Student: An alanine in a target loop sits where the antibody's heavy and light chains meet. The target is UPF0235 protein GH146_00215, possibly just one domain: MRLQETAQGVVLDVYVKPNSKEFRLELDEGELVVLCREAPVKGKVNKELLKKFSRLFGRKVELVSGFTSRQKKFLISDIEVDEVNRILASASNTR

The starting antibody Fv is: VH: EVQLLESGGGLVQPGGSLRLSCAASGFLSNFPVMNWVRQAPGKGLEWVSSIRLSSGRIYYADSVKGRFTISRDNSKNTLYLQMNSLRAEDTAVYYCAGPLRDSNDDVWGQGTTVTVSS VL: DIQMTQSPSSLSASVGDRVTITCRSSQRVEMVTNWYQQKPGKAPKLLIFVNSKLASGVPSRFRGSGSETDFTLTISGLQPEDSATYYCQQDDGSSYTFGGGTKVEIK

This is the structural model for those sequences.
Amino acid sequence: MRLQETAQGVVLDVYVKPNSKEFRLELDEGELVVLCREAPVKGKVNKELLKKFSRLFGRKVELVSGFTSRQKKFLISDIEVDEVNRILASASNTR
Amino acid sequence: EVQLLESGGGLVQPGGSLRLSCAASGFLSNFPVMNWVRQAPGKGLEWVSSIRLSSGRIYYADSVKGRFTISRDNSKNTLYLQMNSLRAEDTAVYYCAGPLRDSNDDVWGQGTTVTVSS
Amino acid sequence: DIQMTQSPSSLSASVGDRVTITCRSSQRVEMVTNWYQQKPGKAPKLLIFVNSKLASGVPSRFRGSGSETDFTLTISGLQPEDSATYYCQQDDGSSYTFGGGTKVEIK
């Protein structure tokens, strides 16, 4: 499961594909794949992800693991898993 | 500042019942999750029960399932723990606690003591 | 319920030392670990949440790390006020199980 509900919010597990032509969310067999425009150099992908996720969820978003890995975990504060699922379903359908 | 205050502890015989209260000085909605946590004399912390205040989902430790019921009254900003079929091993200080919304902090009450003894 | 094994149960160290406390869960499922400090006669206080994030007002000498089943709390540069009992807590979204605790004493 790519979503983990905690007392502080939801931990989102993502696999990142850098150097893409567009920023895009794909749901692939229960895994969230995120296409990022930025190159995989020193924090640029992480900055793009934090910016896009903060806008998408309307909550504080922090990177909690995977700082140098394509497999990353983010904490989305003050949200529940049902709302995260709703937002992700909407975003993967419309871009 | 949001504060939590537990009450309702006391001395009760085995098989008896008590209801604990946890009053918040602000809105309960400031807490995404509220917990009851207990600590027996000289022992460690033991999680008892939780409620997610937005969804209403409730969880219990195996040691209390079927005997304890967590609930809340949003109009009174109060969390409750109804404890039935009490046993000697339920003797503890009971805390209510939860993370504070929009914060990297949590809030704990000072605890209320429950003693289950013949 | 998930079982949490915390070690050591107690330790004694000098001011300035680096101490490490470990917490191991019985299951290899997705979970986060929180860490609490409790001084005698006081309610517990959150130190670390979601493995590594510092709670408000917690000094940077406290650090949380780990993943899967093995989690650690590290205190670098131990101070006299760090004398307390420390608890890990596993949060899997439905249960919030505490470890057995580690009493830290200053020599």

Tutor: That is Ala7. Numbering is sequential along each chain; H: and L: mark heavy and light residues, and target residues have no prefix. All structures and binding changes here are computed by a model, not measured.

Student: What is the expected affinity change for L:p.Met31Asn + L:p.Asp91Leu?

Tutor: A large decrease. L:Met31 only grazes Gln4, but L:Asp91 in CDR-L3 rests against Thr6 and hydrogen-bonds to the Ala7 backbone. Leucine cannot make that bond, a plausible cause, though the variant has no reliable pose to inspect.

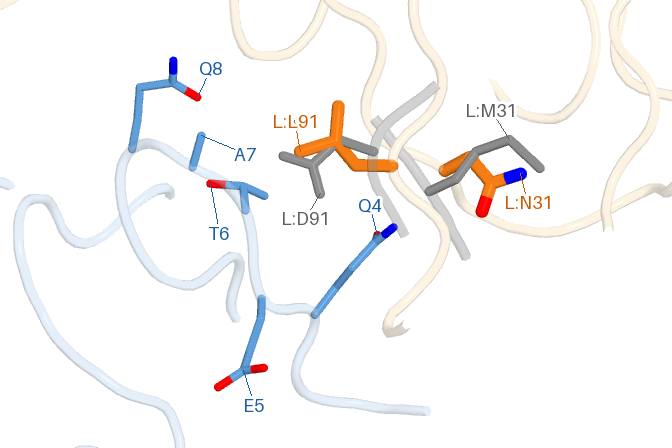
L:p.Met31Asn + L:p.Asp91Leu beside Gln4 through Gln8, with old side chains gray, new ones orange and target residues blue. In every panel, a dashed line is a polar contact in that particular model; only those that persist from model to model count as bonds in the text.

Student: Is L:p.Glu30Asn + L:p.Asp92Trp a predicted upgrade?

Tutor: No, a steep downgrade, with no dependable placement. L:Glu30 in CDR-L1 lies near the like-charged Asp13, so neutralizing it seems harmless. Tryptophan may fit poorly where L:Asp92 skims Gln4 and Glu5, but the effects cannot be separated.

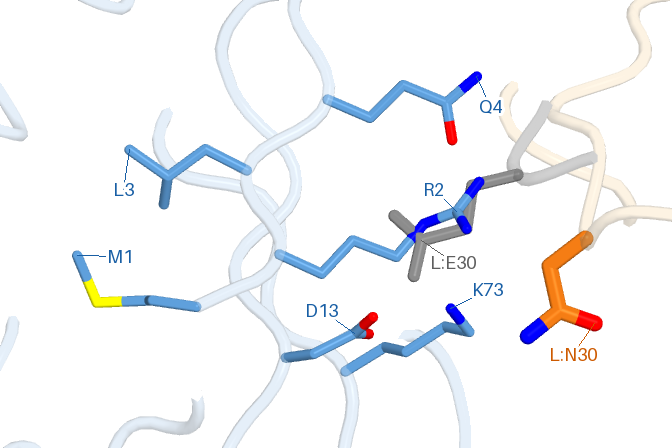
L:p.Glu30Asn near Arg2, Gln4, Asp13 and Lys73.

Student: Briefly, how does L:p.Gly93Arg fare in the model?

Tutor: Worse, and its position is uncertain. L:Gly93 makes a backbone-to-backbone hydrogen bond with Glu5. Arginine could complement that acid, but such a close approach may require glycine's smallness or flexibility.

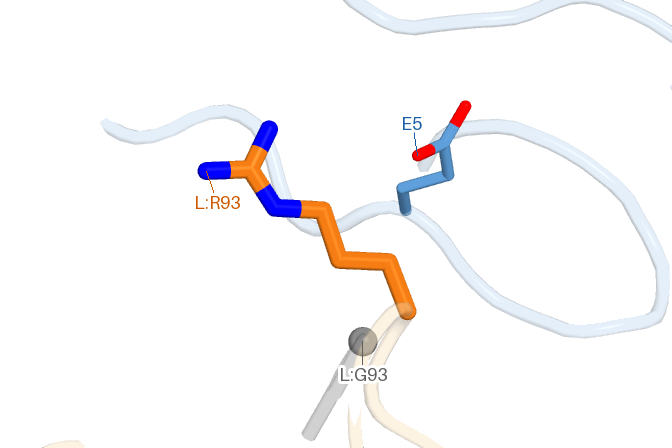
L:p.Gly93Arg beside Glu5.

Student: How does H:p.Ser55Arg + H:p.Asn104Val change predicted affinity?

Tutor: It probably lowers it sharply; no convincing complex emerges. H:Ser55 in CDR-H2 brushes Glu80, while H:Asn104 in CDR-H3 hydrogen-bonds to Lys60, which valine's side chain cannot do. Either replacement could be responsible.

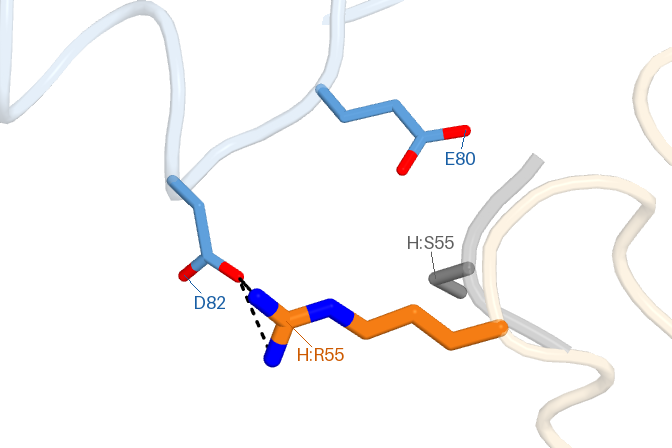
H:p.Ser55Arg near Glu80 and Asp82.

Student: For my report, what is the expected effect of L:p.Val32Leu + L:p.Val50Trp?

Tutor: Greatly diminished binding. L:Val32 sits against Thr6, and L:Val50 in CDR-L2 against the hydrophobic strand residues Val64 and Leu75. Larger side chains may overfill these spaces, though the model cannot settle on an arrangement.

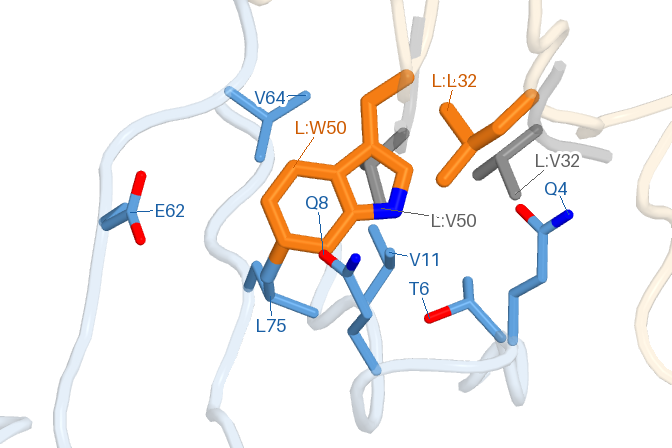
L:p.Val32Leu + L:p.Val50Trp around Thr6, Val64 and Leu75.

Student: Would you keep H:p.Ser55Asp or drop it?

Tutor: Either way; predicted binding hardly shifts, so the working design stays. Aspartate puts a negative charge near Glu80, which serine scarcely reaches, and H:Arg57 loses its salt bridge there. The contacts don't explain why this costs so little.

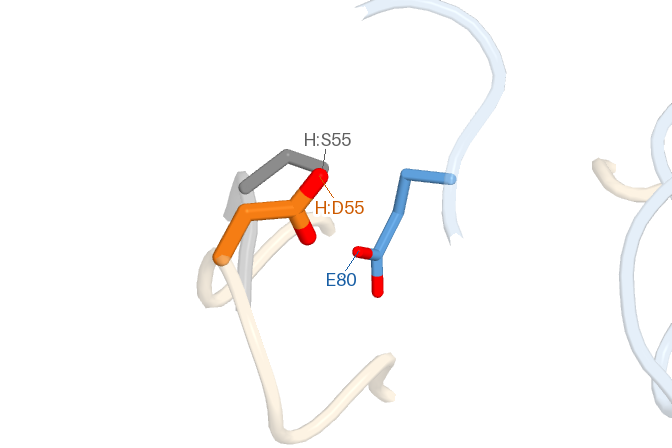
H:p.Ser55Asp beside Glu80.

Student: What affinity change is expected from H:p.Arg52Lys + L:p.Tyr96Ile?

Tutor: A large decrease, without a trustworthy pose. H:Arg52 lies along Glu5, forms a salt bridge with it and hydrogen-bonds to the Thr6 backbone. Lysine keeps the charge but lacks arginine's branched bonding group. That may matter, as may losing L:Tyr96 at the edge of Ala7.

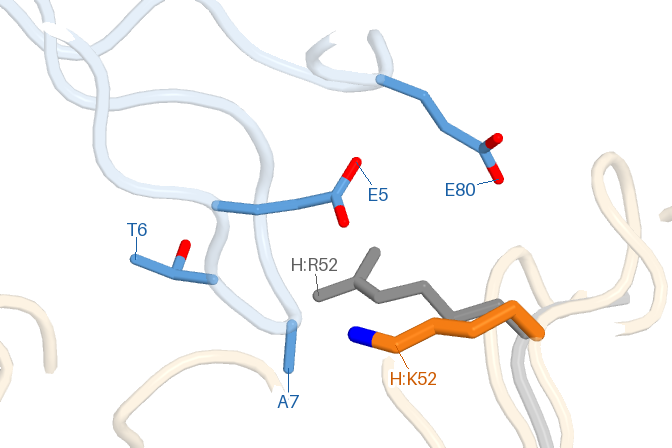
H:p.Arg52Lys, overlaid on the earlier design's pose, near Glu5, Thr6, Ala7 and Glu80.

Student: Does the model rate L:p.Asp91Ser + L:p.Asp92Ser an upgrade?

Tutor: No, a downgrade. L:Ser92 stays as peripheral as the aspartate, while L:Ser91 gives up the Thr6 packing and the Ala7 bond. Serine is presumably too short there.

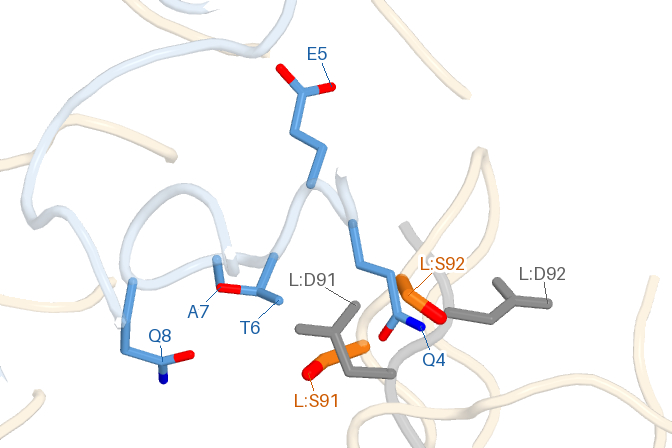
L:p.Asp91Ser + L:p.Asp92Ser along Gln4 through Gln8.

Student: How does L:p.Asp92Asn compare in the predictions?

Tutor: It fares better and becomes the working design. The formerly marginal residue now makes a backbone hydrogen bond to Gln4, and H:Ser55 gains a bond to Glu80. Shedding a negative charge near Glu5 while keeping the shape may let the loop settle closer.

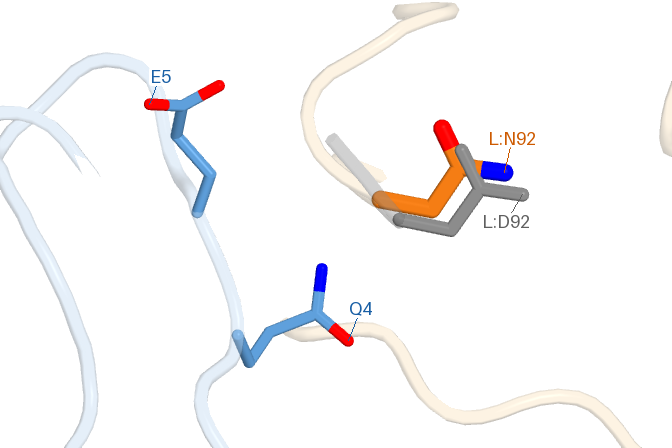
L:p.Asp92Asn beside Gln4 and Glu5.

Student: What does L:p.Asp91Leu + L:p.Asn92Met do to modelled affinity?

Tutor: It probably lowers it greatly, leaving the docking unresolved. Nonpolar side chains replace the residues bonded to Ala7 and Gln4. L:Leu91 recurs in a poor variant, though again alongside another replacement.

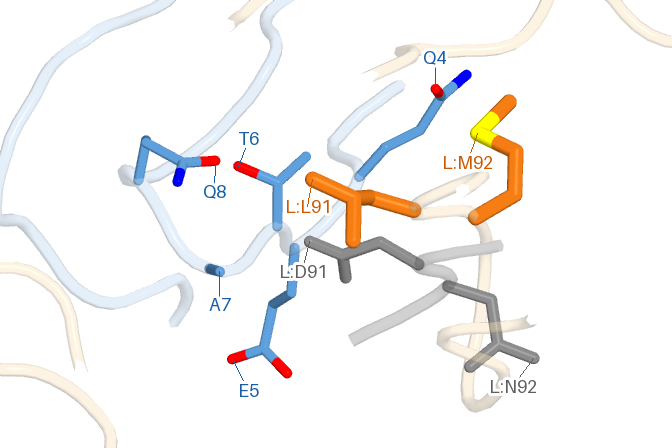
L:p.Asp91Leu + L:p.Asn92Met along Gln4 through Gln8.

Student: In short, what should H:p.Pro32Arg + L:p.Glu30Gly do?

Tutor: It is expected to enhance binding, and both replacements carry forward. In CDR-H1, proline hardly reaches Ala7 and Asp78; arginine lies against Gln8, bonds to its backbone and pairs with Asp78. L:Glu30, by now salt-bridged to Arg2 and Lys73, trades those links for glycine's backbone bond to Gln4. Neither replacement can claim the credit alone.

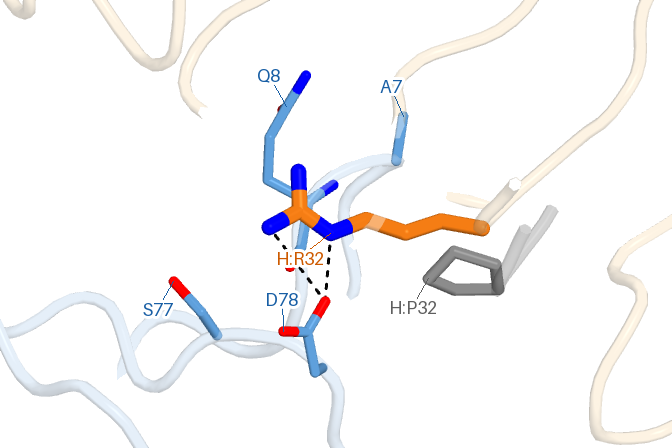
H:p.Pro32Arg near Ala7, Gln8, Ser77 and Asp78.

Student: Keep or drop L:p.Asn92Tyr?

Tutor: Drop it; predicted binding suffers badly. The backbone bond to Gln4 disappears, and tyrosine merely skims Gln4 and Glu5. As with tryptophan earlier, a bulky ring may keep the loop from seating.

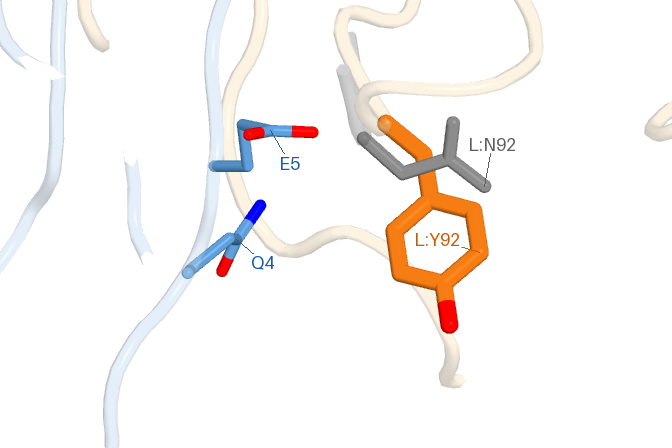
L:p.Asn92Tyr beside Gln4 and Glu5.

Student: Which way is affinity expected to move with L:p.Gly30Leu?

Tutor: Down. Leucine only brushes Arg2, Gln4 and Lys73, and both this position and L:Met31 lose their backbone bonds to Gln4. Glycine apparently permits a closer approach.

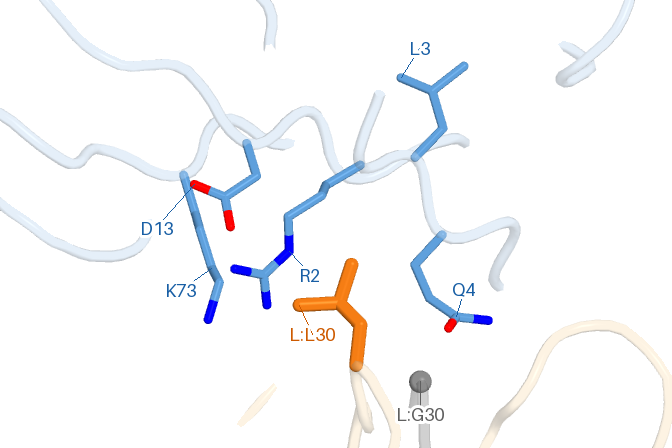
L:p.Gly30Leu near Arg2, Gln4, Asp13 and Lys73.

Student: Would H:p.Asn104Tyr be a predicted upgrade?

Tutor: No, a downgrade. Asparagine now only grazes Lys60 and Glu62, whereas tyrosine presses against both, plus Gln8 and Leu75, and hydrogen-bonds to Ser77. But H:Asp102 loses its bond to Asp78, H:Arg52 its bond to Thr6, and L:Val50 its contact with Leu75. The ring may disturb its neighbors, despite new contacts from H:Arg32.

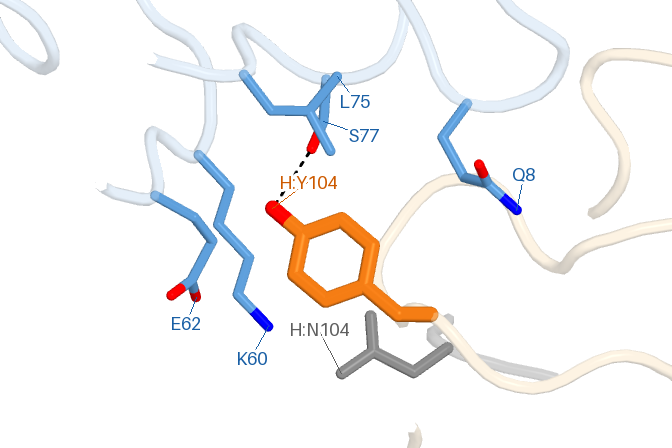
H:p.Asn104Tyr among Gln8, Lys60, Glu62, Leu75 and Ser77.

Student: How does the model say H:p.Pro99Val fares?

Tutor: Better, so it joins the working design. Both residues nestle against Ala7 from CDR-H3, and the gain may be indirect. H:Arg32 adds backbone bonds to Thr6 and Ala7, and H:Asp102 no longer crowds the like-charged Asp78, though it loses its bond there. Much of this also occurs in the previous round, so the contacts explain the gain only partly.

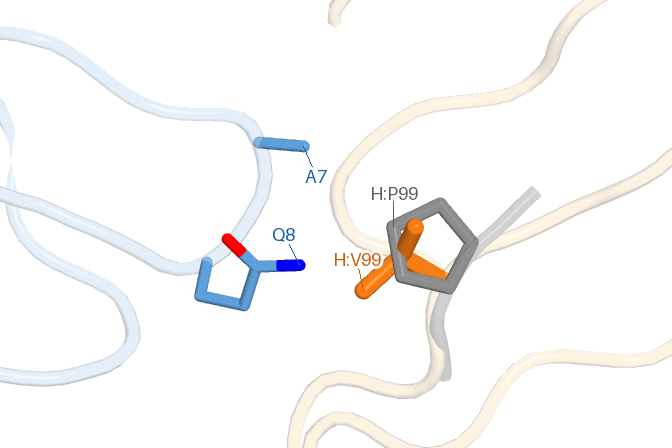
H:p.Pro99Val beside Ala7 and Gln8.

Student: How does H:p.Asn104Leu alter computed affinity?

Tutor: It probably leaves it unchanged, so asparagine stays. Asparagine now leans on Gln8 and hydrogen-bonds to Ser77; leucine simply rests against both. That bond seems dispensable when a similarly sized side chain fills the space.

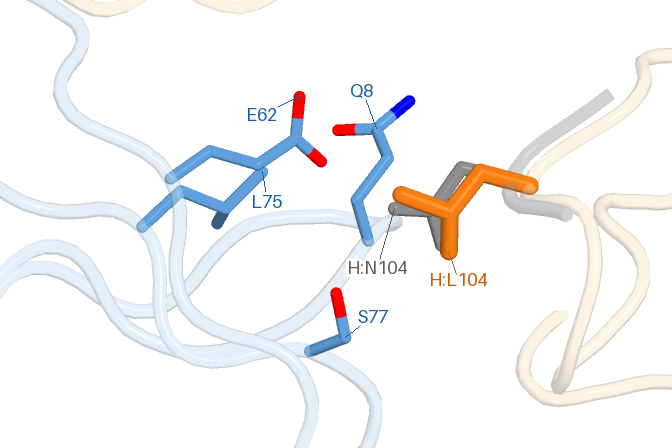
H:p.Asn104Leu near Gln8, Glu62, Leu75 and Ser77.

Student: And the short forecast for H:p.Ser54Val + L:p.Lys53Arg?

Tutor: It is expected to diminish binding. Valine forfeits the hydrogen bond from H:Ser54 to Glu80. L:Arg53 keeps lysine's salt bridge to Glu62 and its packing with Glu62 and Val64, but loses the bond to the Leu63 backbone. Either loss could matter.

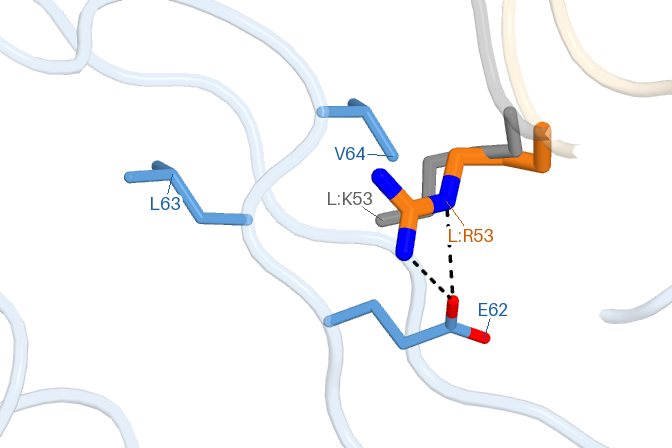
L:p.Lys53Arg beside Glu62, Leu63 and Val64.

Student: Would you keep L:p.Asp91Tyr?

Tutor: Drop it; modelled binding suffers severely, and no credible pose remains. This lone replacement suggests that a large ring cannot reproduce aspartate's fit against Thr6 and its bond to Ala7.

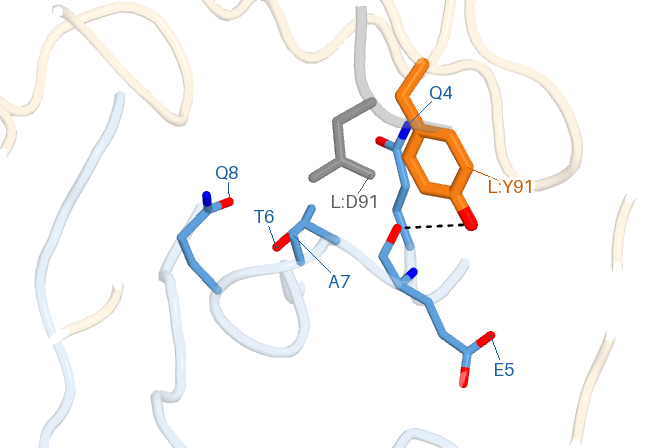
L:p.Asp91Tyr along Gln4 through Gln8.

Student: Which design is best overall?

Tutor: The one carrying H:p.Pro32Arg + H:p.Pro99Val + L:p.Glu30Gly + L:p.Asp92Asn. Its predicted binding far exceeds that of the start, with a confidently modelled interface: VH: EVQLLESGGGLVQPGGSLRLSCAASGFLSNFRVMNWVRQAPGKGLEWVSSIRLSSGRIYYADSVKGRFTISRDNSKNTLYLQMNSLRAEDTAVYYCAGVLRDSNDDVWGQGTTVTVSS VL: DIQMTQSPSSLSASVGDRVTITCRSSQRVGMVTNWYQQKPGKAPKLLIFVNSKLASGVPSRFRGSGSETDFTLTISGLQPEDSATYYCQQDNGSSYTFGGGTKVEIK

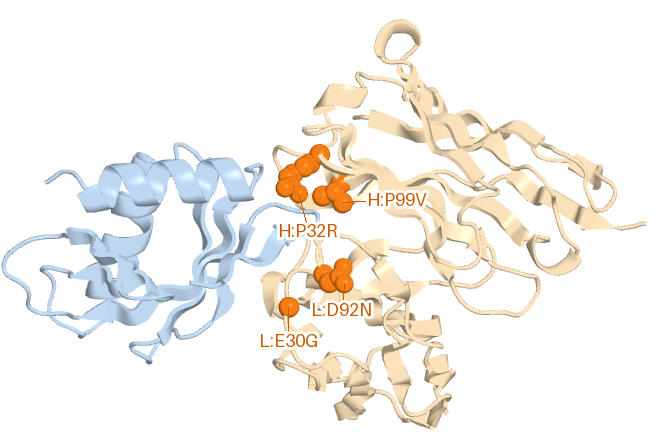
The whole final complex, with the target pale blue, the binder pale orange and side chains differing from the start as orange spheres.

Student: So what does this target want from a binder?

Tutor: The predictions favor close hydrogen bonding along Gln4 through Ala7, using compact light-chain residues: L:Gly30, L:Asp91, L:Asn92 and L:Gly93. Ala7 suits small hydrophobic partners, H:Val33 and H:Val99, as Val64 suits L:Val50.

The acidic surface favors positive partners: H:Arg32 and H:Arg52 for Glu5 and Glu80, H:Arg57 for Glu80, H:Arg101 for Asp78 and L:Lys53 for Glu62. H:Arg32 also bonds to the target backbone, and H:Ser54 to Glu80. There is some freedom at H:55, which tolerates aspartate, and H:104, which tolerates leucine.

The predictions discourage replacing L:Asp91, enlarging either glycine, and putting bulky rings at L:92 or H:104, even where a ring adds contacts of its own.